# Substitutions in a nanobody against a HigA family antidote protein

The target was a bacterial addiction module antidote protein of the HigA family.

Target sequence: MKTRDRRPTSVGEMLKEEFLLPLGLTQREFAEHLGLEVKAINRLVNNKTSISPIMALKIASALGTTPEFWMNLQIANDLWELKNSDIELPRPISA

Starting nanobody, numbered sequentially along the chain: QVQLVESGGGLVQAGGSLRLSCAASGFTSDIYLMAWYRQAPGKEREWVAAIIVGTGGTRYADSVKGRFTISRDNAKNTVYLQMNSLKPEDTAVYYCNVGTLGGGAYVESYWGQGTQVTVSA

Predicted complex (target, then binder):
């Protein structure tokens, strides 16, 4: 159970902790349902790869979410990571 | 305010049946998952069954498969657990769990207070 975190939930954490575990699905079972190798699901769960639009469509179809559910999660995580890095950003354009 | 209210627990003899209910109210975010967990004294909380709100798909722990049925009333945001052929090892506090996704991609997980199920030999 996730108790408290100010950062967005990662795509991998969402898939594993909020869908697969509560549904009693192993990563292998889920991969088989999607017609994928278990390695592909393992990489998503461990945040070793970003979720693509095609993967978001497949996962959304299987789990009864929208594909935007997953894509927006990825965007939120990417922006959070960049905002918490030492990235150099340009100044606003003056009027 | 968000509320999850479990009911239907009690004392029953082995082989008997109970039907648990969990009424969800006050949610402003869409519920994507409803599940039942249980916790016996001195043990960790364990997953029992889940229903995917969008598809109606259900999954069960091996220990309850064929005996328990999870279902949902879409109109009332209520999830049920029909428990048949109960065994003493099913004795536990049963918890309703609801998952939502709020704005900004924040997962919220809500738990009921639990309802006691006691199965006597």
């Amino acid at each position: 159970m996730k108790t408290r975190d100010r950062r967005p939930t990662s795509v991998g954490e969402m898939l594993k902790e909020e869908f697969l575990l509560p549904l009693g699905l192993t990563q292998r079972e889920f991969a088989e349902h999607l017609g994928l190798e278990v390695k592909a699901i393992n990489r998503l769960v461990n945040n070793k790869t970003s979720i693509s639009p095609i993967m978001a469509l497949k996962i959304a179809s299987a789990l009864g979410t929208t594909p935007e559910f997953w894509m927006n999660l990825q965007i939120a995580n990417d922006l959070w990571e960049l905002k918490n890095s030492d990235i150099e950003l340009p100044r606003p354009i003056s009027a | 305010q968000v509320q999850l209210v479990e009911s239907g627990g009690g004392l029953v003899q082995a082989g008997g049946s109970l039907r648990l209910s969990c009424a969800a109210s006050g949610f402003t975010s869409d519920i994507y998952l409803m599940a039942w967990y249980r916790q016996a004294p001195g043990k960790e909380r364990e997953w029992v069954a889940a229903i995917i709100v969008g598809t109606g798909g259900t999954r069960y722990a091996d220990s309850v498969k064929g005996r328990f049925t999870i279902s949902r009333d879409n109109a009332k945001n209520t999830v049920y657990l029909q428990m048949n052929s109960l065994k003493p090892e099913d004795t536990a506090v049963y918890y309703c769990n609801v998952g939502t996704l709020g704005g900004g991609a924040y997962v919220e997980s809500y738990w009921g207070q639990g309802t006691q199920v006691t199965v006597s030999a």

All structures and outcomes described here are a model's predictions, plausible but not checked by experiment.

## Trial 1: A50D

A50, in the binder's CDR2, was replaced with aspartate. Its contacts were unknown because the starting design could not be placed reliably on the target. The predicted effect was neutral, and the starting design was retained. The variant's placement was also uncertain, so the result said little about charge at this position.

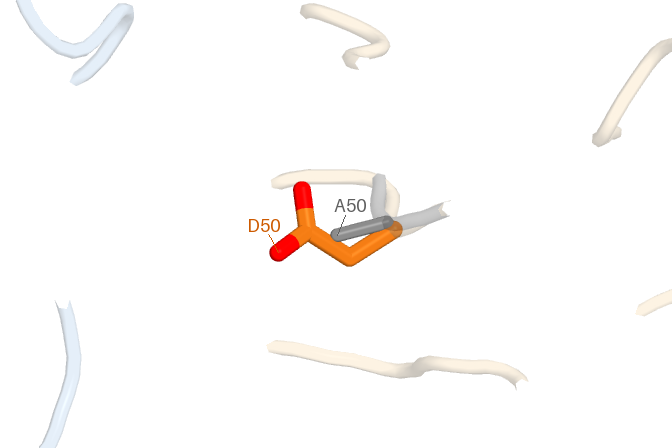
Close-up of A50D with the old binder laid onto the new pose, the old side chain gray and the new one orange; target residues, blue in these close-ups, are too distant to be drawn here. Here and below, any dashes link polar atoms that lie close in one sampled model; the text follows the consensus of the predictions, so the two can differ.

## Trial 2: Y32G and R59Y

The binder's Y32 in CDR1 became glycine and R59 in CDR2 became tyrosine, neither having known partners on the target. This pair came out behind the starting design in the prediction and was dropped. With still no dependable model of the complex, contacts could not explain the decline.

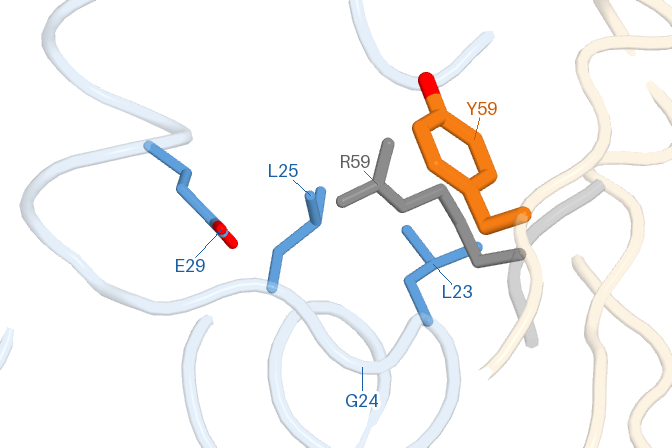
R59Y beside target residues L23, G24, L25 and E29.

## Trial 3: L33I

In CDR1, L33, whose contacts were likewise undefined, was exchanged for its isomer isoleucine. The variant was superior by the score and became the best design so far.

The binder now took up a definite position, with I33 against the target's F19 and L23. Isoleucine is about as hydrophobic as leucine but branches closer to the backbone, at the beta carbon, so the gain probably came from a shape better suited to this nonpolar patch.

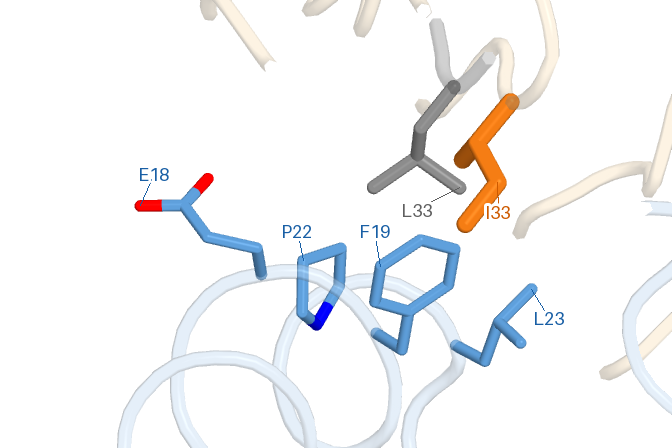
L33I with target residues E18, F19, P22 and L23.

## Trial 4: T58A and L101V

T58 in CDR2, which had no lasting contact with the target, became alanine. L101 in CDR3, which rested on the target's F69, became valine. The predicted effect was strongly positive, and both substitutions were carried forward with L33I.

V101 touched target M14 as well as F69, while A58 stayed out of contact. The binder's Y32 traded a hydrogen bond to the backbone of target E18 for packing against target T65 and F69, and the binder's I52 reached target L63. The smaller valine may have let the loops settle closer, although its contribution was not separated from that of T58A.

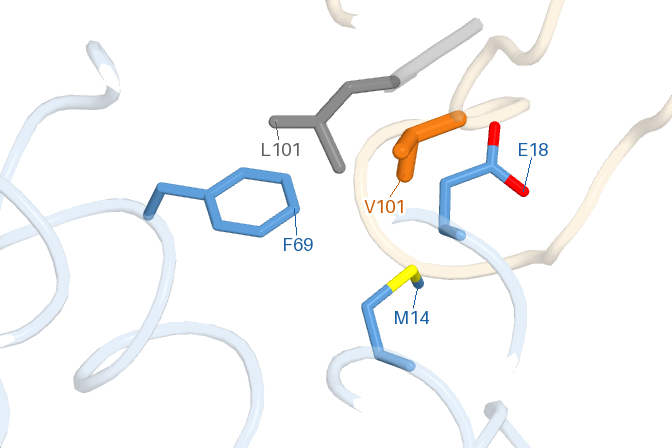
L101V near target M14, E18 and F69, with the old binder laid onto the new pose.

## Trial 5: I33T

The binder's I33, now lying against target F19, P22 and L23, was changed to threonine. The two designs came out about level in the prediction, and isoleucine stayed.

T33 still met target F19 and L23, though no longer P22. Threonine is smaller and more polar but shares isoleucine's beta branch, which supported the idea that shape mattered more here than hydrophobicity alone.

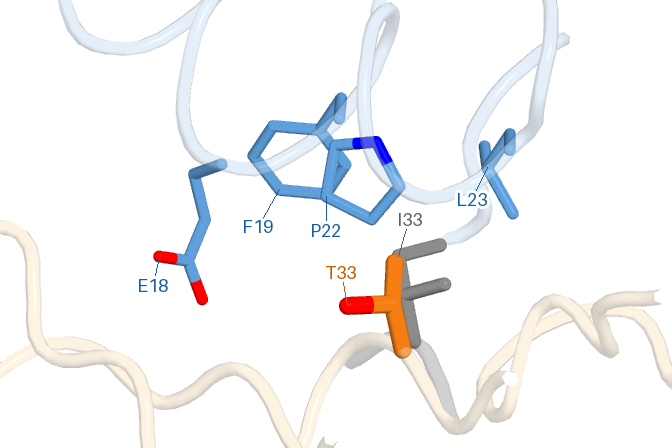
I33T alongside target E18, F19, P22 and L23.

## Trial 6: Y32N and A50I

Asparagine replaced the binder's Y32, which contacted target F19, T65 and F69, and isoleucine replaced A50, which touched target L23. The variant was far inferior by the score to the best design so far and was discarded.

It could no longer be placed with confidence. Losing the aromatic ring may have cost packing, or isoleucine may have crowded a space that fitted alanine. The paired change left both explanations open.

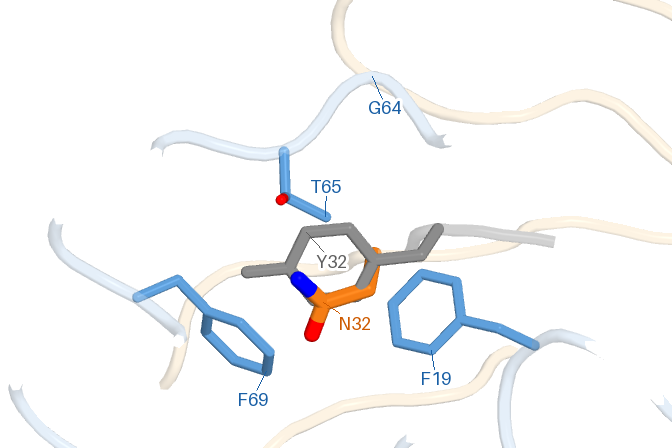
Y32N with target residues F19, G64, T65 and F69.

## Trial 7: T100R and Y106T

Two CDR3 residues changed. T100, which only grazed target E18, became arginine. Y106, which lay against target R6 and P8 and hydrogen-bonded to the R6 backbone, became threonine. The predicted effect was negative, so neither was kept.

R100 found no stable partner despite the nearby glutamate, and T106 retained only the packing against target R6. Threonine also carries a hydroxyl, but it probably lacked the reach and broad surface of tyrosine.

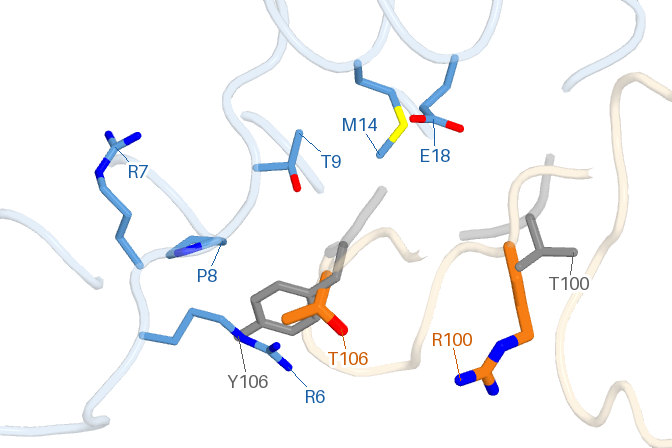
Y106T and T100R with target R6, R7, P8, T9, M14 and E18.

## Trial 8: V101I and G104D

In CDR3, V101, seated against target M14 and F69, became isoleucine, while G104, at the edge of target F69 and L73, became aspartate. This design came out far behind in the prediction and was set aside.

No reliable arrangement of the complex remained. Aspartate would bring a charge next to hydrophobic residues and restrict a flexible point in the loop, but the extra bulk at position 101 could also have contributed.

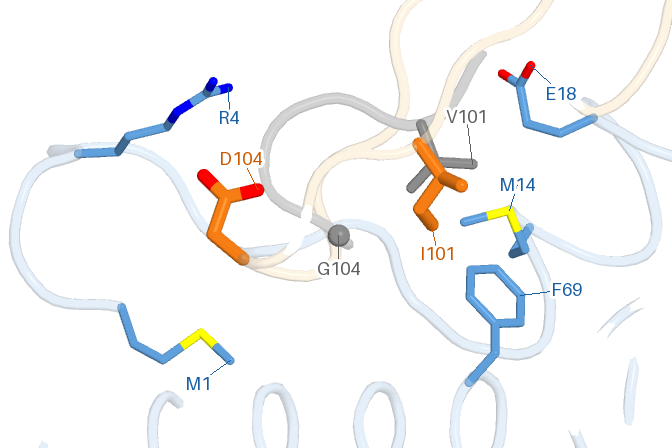
V101I and G104D with target M1, R4, M14, E18 and F69.

## Trial 9: Y106S and E108H

Serine replaced the binder's Y106, the partner of target R6 and P8, and histidine replaced E108, a CDR3 residue that brushed target E18. By the score the result was greatly inferior, leaving the best design so far unchanged.

Neither new residue held a contact. Elsewhere, the binder's I33 lost target F19, and its Y32 left target T65 and F69 while regaining the hydrogen bond to the E18 backbone. Removing a CDR3 anchor may have disturbed the seating of CDR1 too.

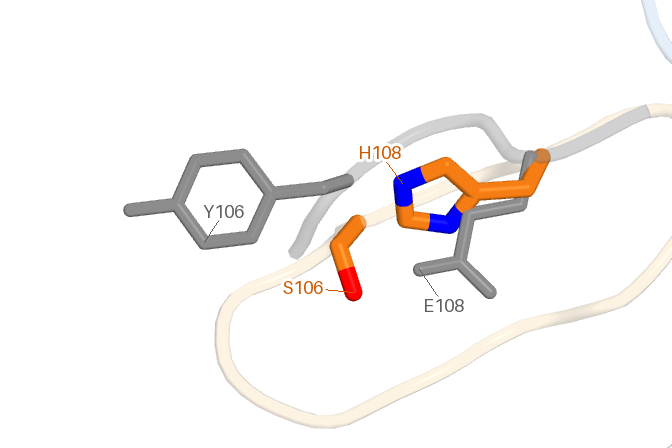
Y106S and E108H with the old binder laid onto the new pose and no target residue near enough to draw.

## Trial 10: I33L and V101L

Two binder positions returned to leucine: I33, which touched target F19, P22 and L23, and V101, which touched target M14 and F69. The predicted effect was strongly negative, and the reversions were rejected.

Like the starting design, from which it differed only by T58A, this variant had no trustworthy placement. T58A alone was therefore insufficient, which pointed to the side chains at 33 and 101 as important to the earlier gains.

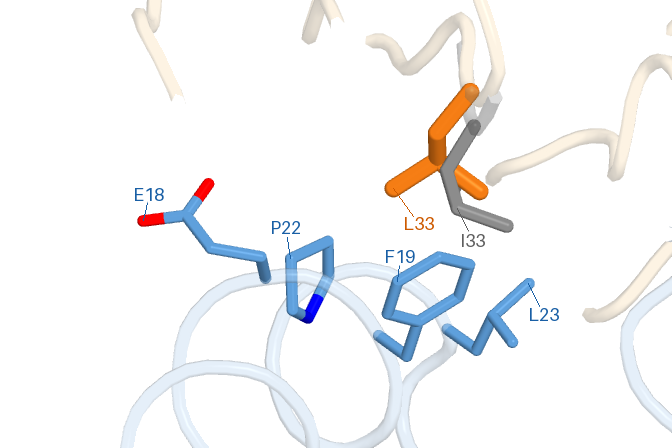
I33L beside target E18, F19, P22 and L23.

## Trial 11: A35V and I52Y

A35 in CDR1, in marginal contact with target P22, became valine. I52 in CDR2, packed against target L23 and L63, became tyrosine. The pair fell far behind the best design so far in the prediction and was not retained.

The binder's position became uncertain. Both substitutions added volume near the same hydrophobic patch, so crowding by either or both was a plausible cause.

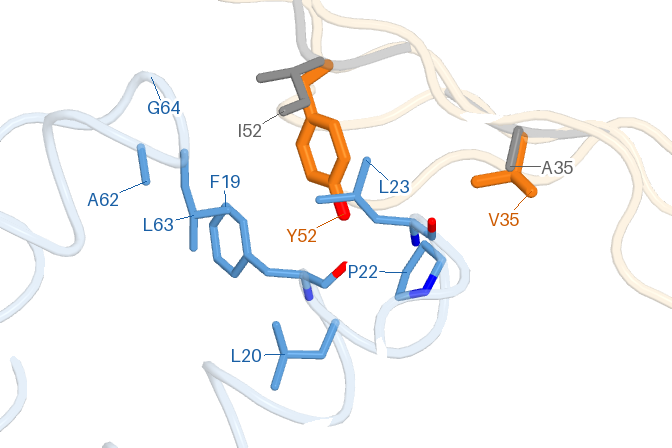
I52Y and A35V, with the variant laid onto the earlier design's pose, near target residues including F19, P22, L23 and L63.

## Trial 12: R59G

The binder's R59 was changed to glycine. The arginine had formed a salt bridge with target E29, hydrogen-bonded to the backbone of target L23 and G24, and lain along L23 and L25. The variant was far inferior by the score, so R59 stayed.

This single change was enough to leave the complex without a reliable structure. Arginine probably suited the site because its hydrocarbon stem could cover the leucines while its charged tip engaged both backbone carbonyls and an acidic side chain.

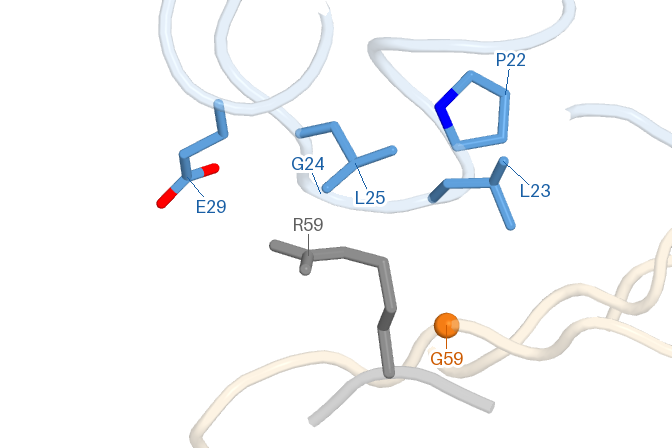
R59G with target P22, L23, G24, L25 and E29.

## Trial 13: G54N and R59M

In CDR2, G54, which lightly touched target G64, became asparagine, and R59, with its links to target L23, G24, L25 and E29, became methionine. The prediction put this design far behind, and it was dropped.

Its placement was again unresolved. Methionine offers a long nonpolar chain but cannot replace arginine's hydrogen bonds or charge, suggesting that packing alone was not enough. G54N could also have been harmful, so that inference remained tentative.

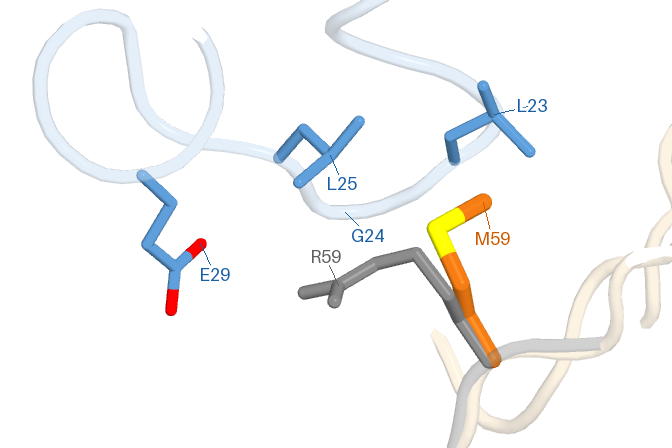
R59M near target L23, G24, L25 and E29, with the variant laid onto the earlier design's pose.

## Trial 14: Y32A and G104I

The binder's Y32, against target F19, T65 and F69, was shortened to alanine, and G104, just reaching target F69 and L73, was enlarged to isoleucine. The predicted effect was roughly neutral, and neither substitution was adopted.

The binder shifted on the target. A32 kept target F19, and the backbone of I104 hydrogen-bonded to target E18. Meanwhile, binder V101 lost target M14, and binder A105 and Y106 lost hydrogen bonds to the backbones of target T9 and R6, respectively. The new arrangement apparently offset these losses, so a ring at position 32 was not always required.

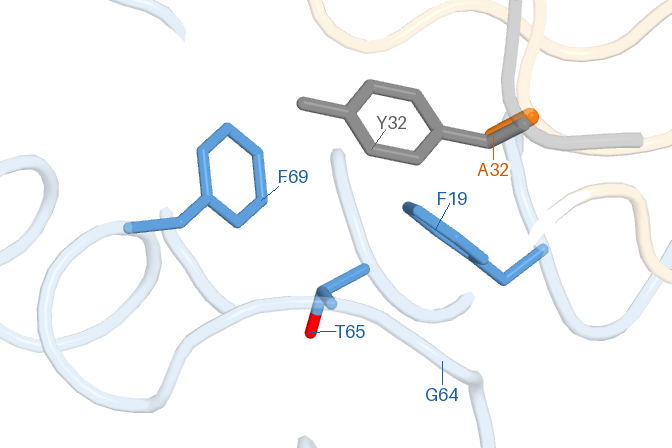
Y32A with target F19, G64, T65 and F69.

## Trial 15: G99R and V101F

Within CDR3, G99, which scarcely contacted target E18, became arginine, and V101, resting on target M14 and F69, became phenylalanine. The variant came out ahead in the prediction and, with both substitutions, became the best design so far.

R99 formed a salt bridge with target E18 and leaned on P22, while F101 covered target T65 and F69. The binder's Y32 gave up those same residues and hydrogen-bonded to the backbone of target E18, and its I33 lost target P22. Binder A105 and V107 gained packing against target L73 and F69, respectively. Charge pairing and aromatic packing may both have helped, but neither substitution was tested alone.

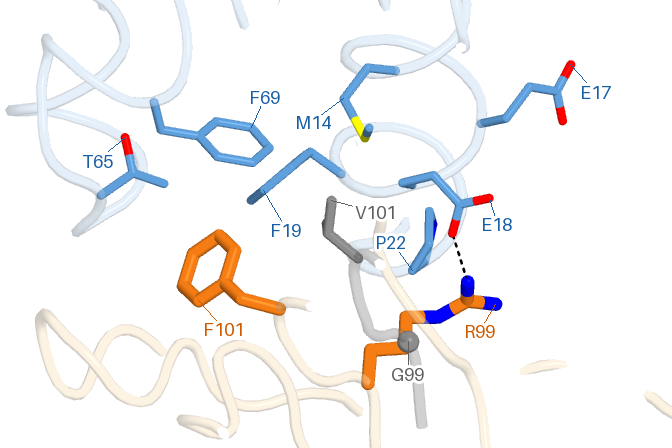
V101F and G99R with target M14, E17, E18, F19, P22, T65 and F69.

## Trial 16: D30S

D30, a CDR1 residue with no persistent target contact, was changed to serine. By the score the variant was comparable to the best design so far, which was retained. S30 also stayed clear of the target, probably explaining why removing the charge mattered little.

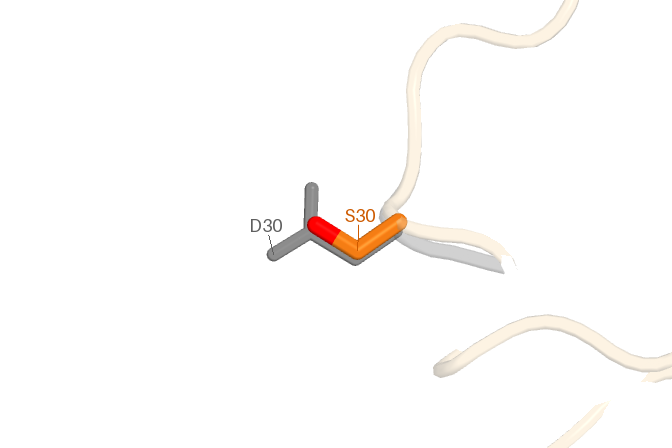
D30S, with no target residue close enough to be drawn.

## Trial 17: F101H

Histidine replaced the binder's F101, whose ring lay on target T65 and F69. The predicted effect was negative, and phenylalanine was kept.

H101 held only target F69. The binder also lost packing from framework residue W47 to target P22, from A105 to target L73, and from V107 to target F69. New contacts of binder Y32 with target E18, and of binder A105 with target P8 and T9, did not compensate. The smaller, more polar ring seemed a poorer match for this largely hydrophobic surface.

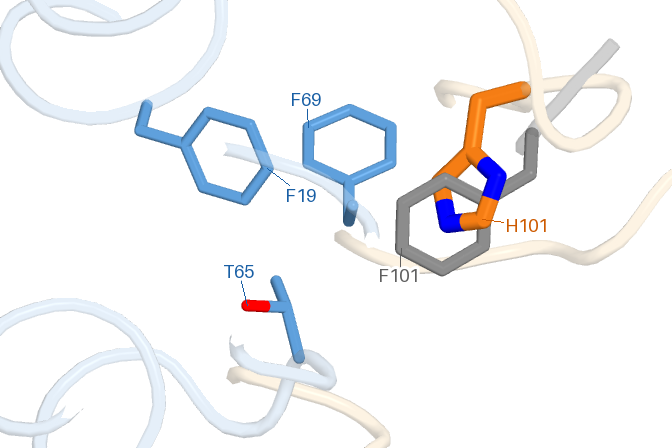
F101H beside target F19, T65 and F69.

## Trial 18: D30S and A105G

The binder's D30, still out of contact, became serine, and A105 in CDR3, which touched target L73, became glycine. The combination was inferior by the score and was not kept.

S30 had no partner, and G105 merely skimmed target M14, F69 and L73. Binder I33 lost target F19, although binder I52 gained target L63. Since D30S alone had been neutral, A105G was the likely cause, perhaps because it removed a packing methyl group and loosened the loop.

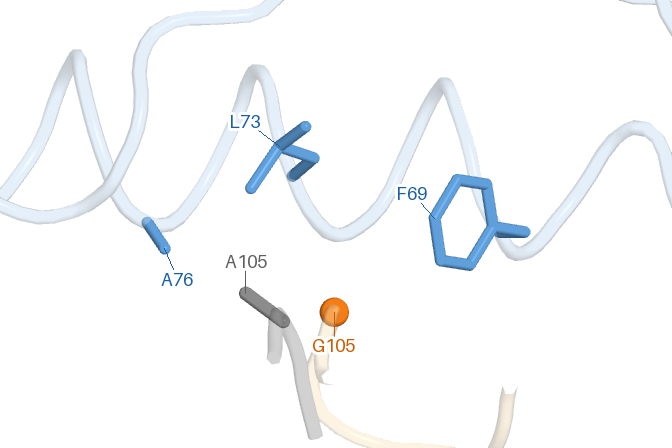
A105G with target F69, L73 and A76.

## The best design overall

The design from trial 15 was the best, carrying L33I, T58A, G99R and L101F, the last reached by way of valine. It came out far ahead of the starting design in the prediction, with a confidently modelled interface.

Final sequence: QVQLVESGGGLVQAGGSLRLSCAASGFTSDIYIMAWYRQAPGKEREWVAAIIVGTGGARYADSVKGRFTISRDNAKNTVYLQMNSLKPEDTAVYYCNVRTFGGGAYVESYWGQGTQVTVSA

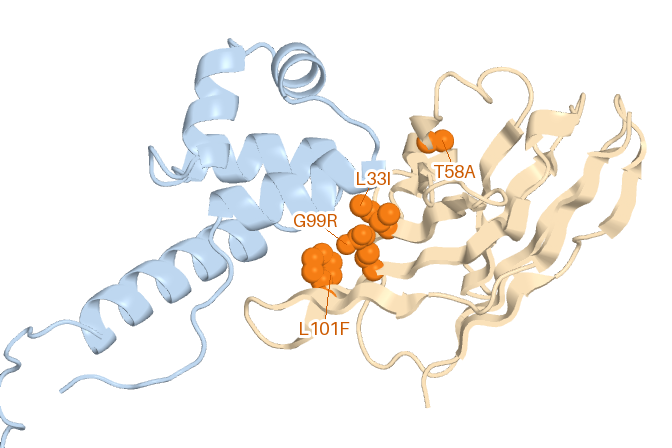
The whole final complex, with the target pale blue, the binder pale orange and the side chains that differ from the start as orange spheres.

## What this target wants from a binder

The predictions favored hydrophobic packing flanked by arginines paired with the target's glutamates. The clearest requirement was binder R59, which engaged target E29 and the stretch from L23 to L25. Binder R99 paired with target E18, though its benefit was seen only together with F101.

Around target F19, P22 and L23, the favored binder had a beta-branched residue at 33, either isoleucine or threonine, supported by Y32, W47, A50 and I52. Around target F69, it had a hydrophobic residue at 101, with phenylalanine preferred to histidine, assisted by V107. Binder A105 supplied a methyl group for target L73, and Y106 reached target R6.

The predictions argued against removing R59, restoring leucine at 33, or using glycine at 105. Paired substitutions gave less certain warnings against extra bulk at 35, 50 and 52, aspartate at 104, and small side chains at 106.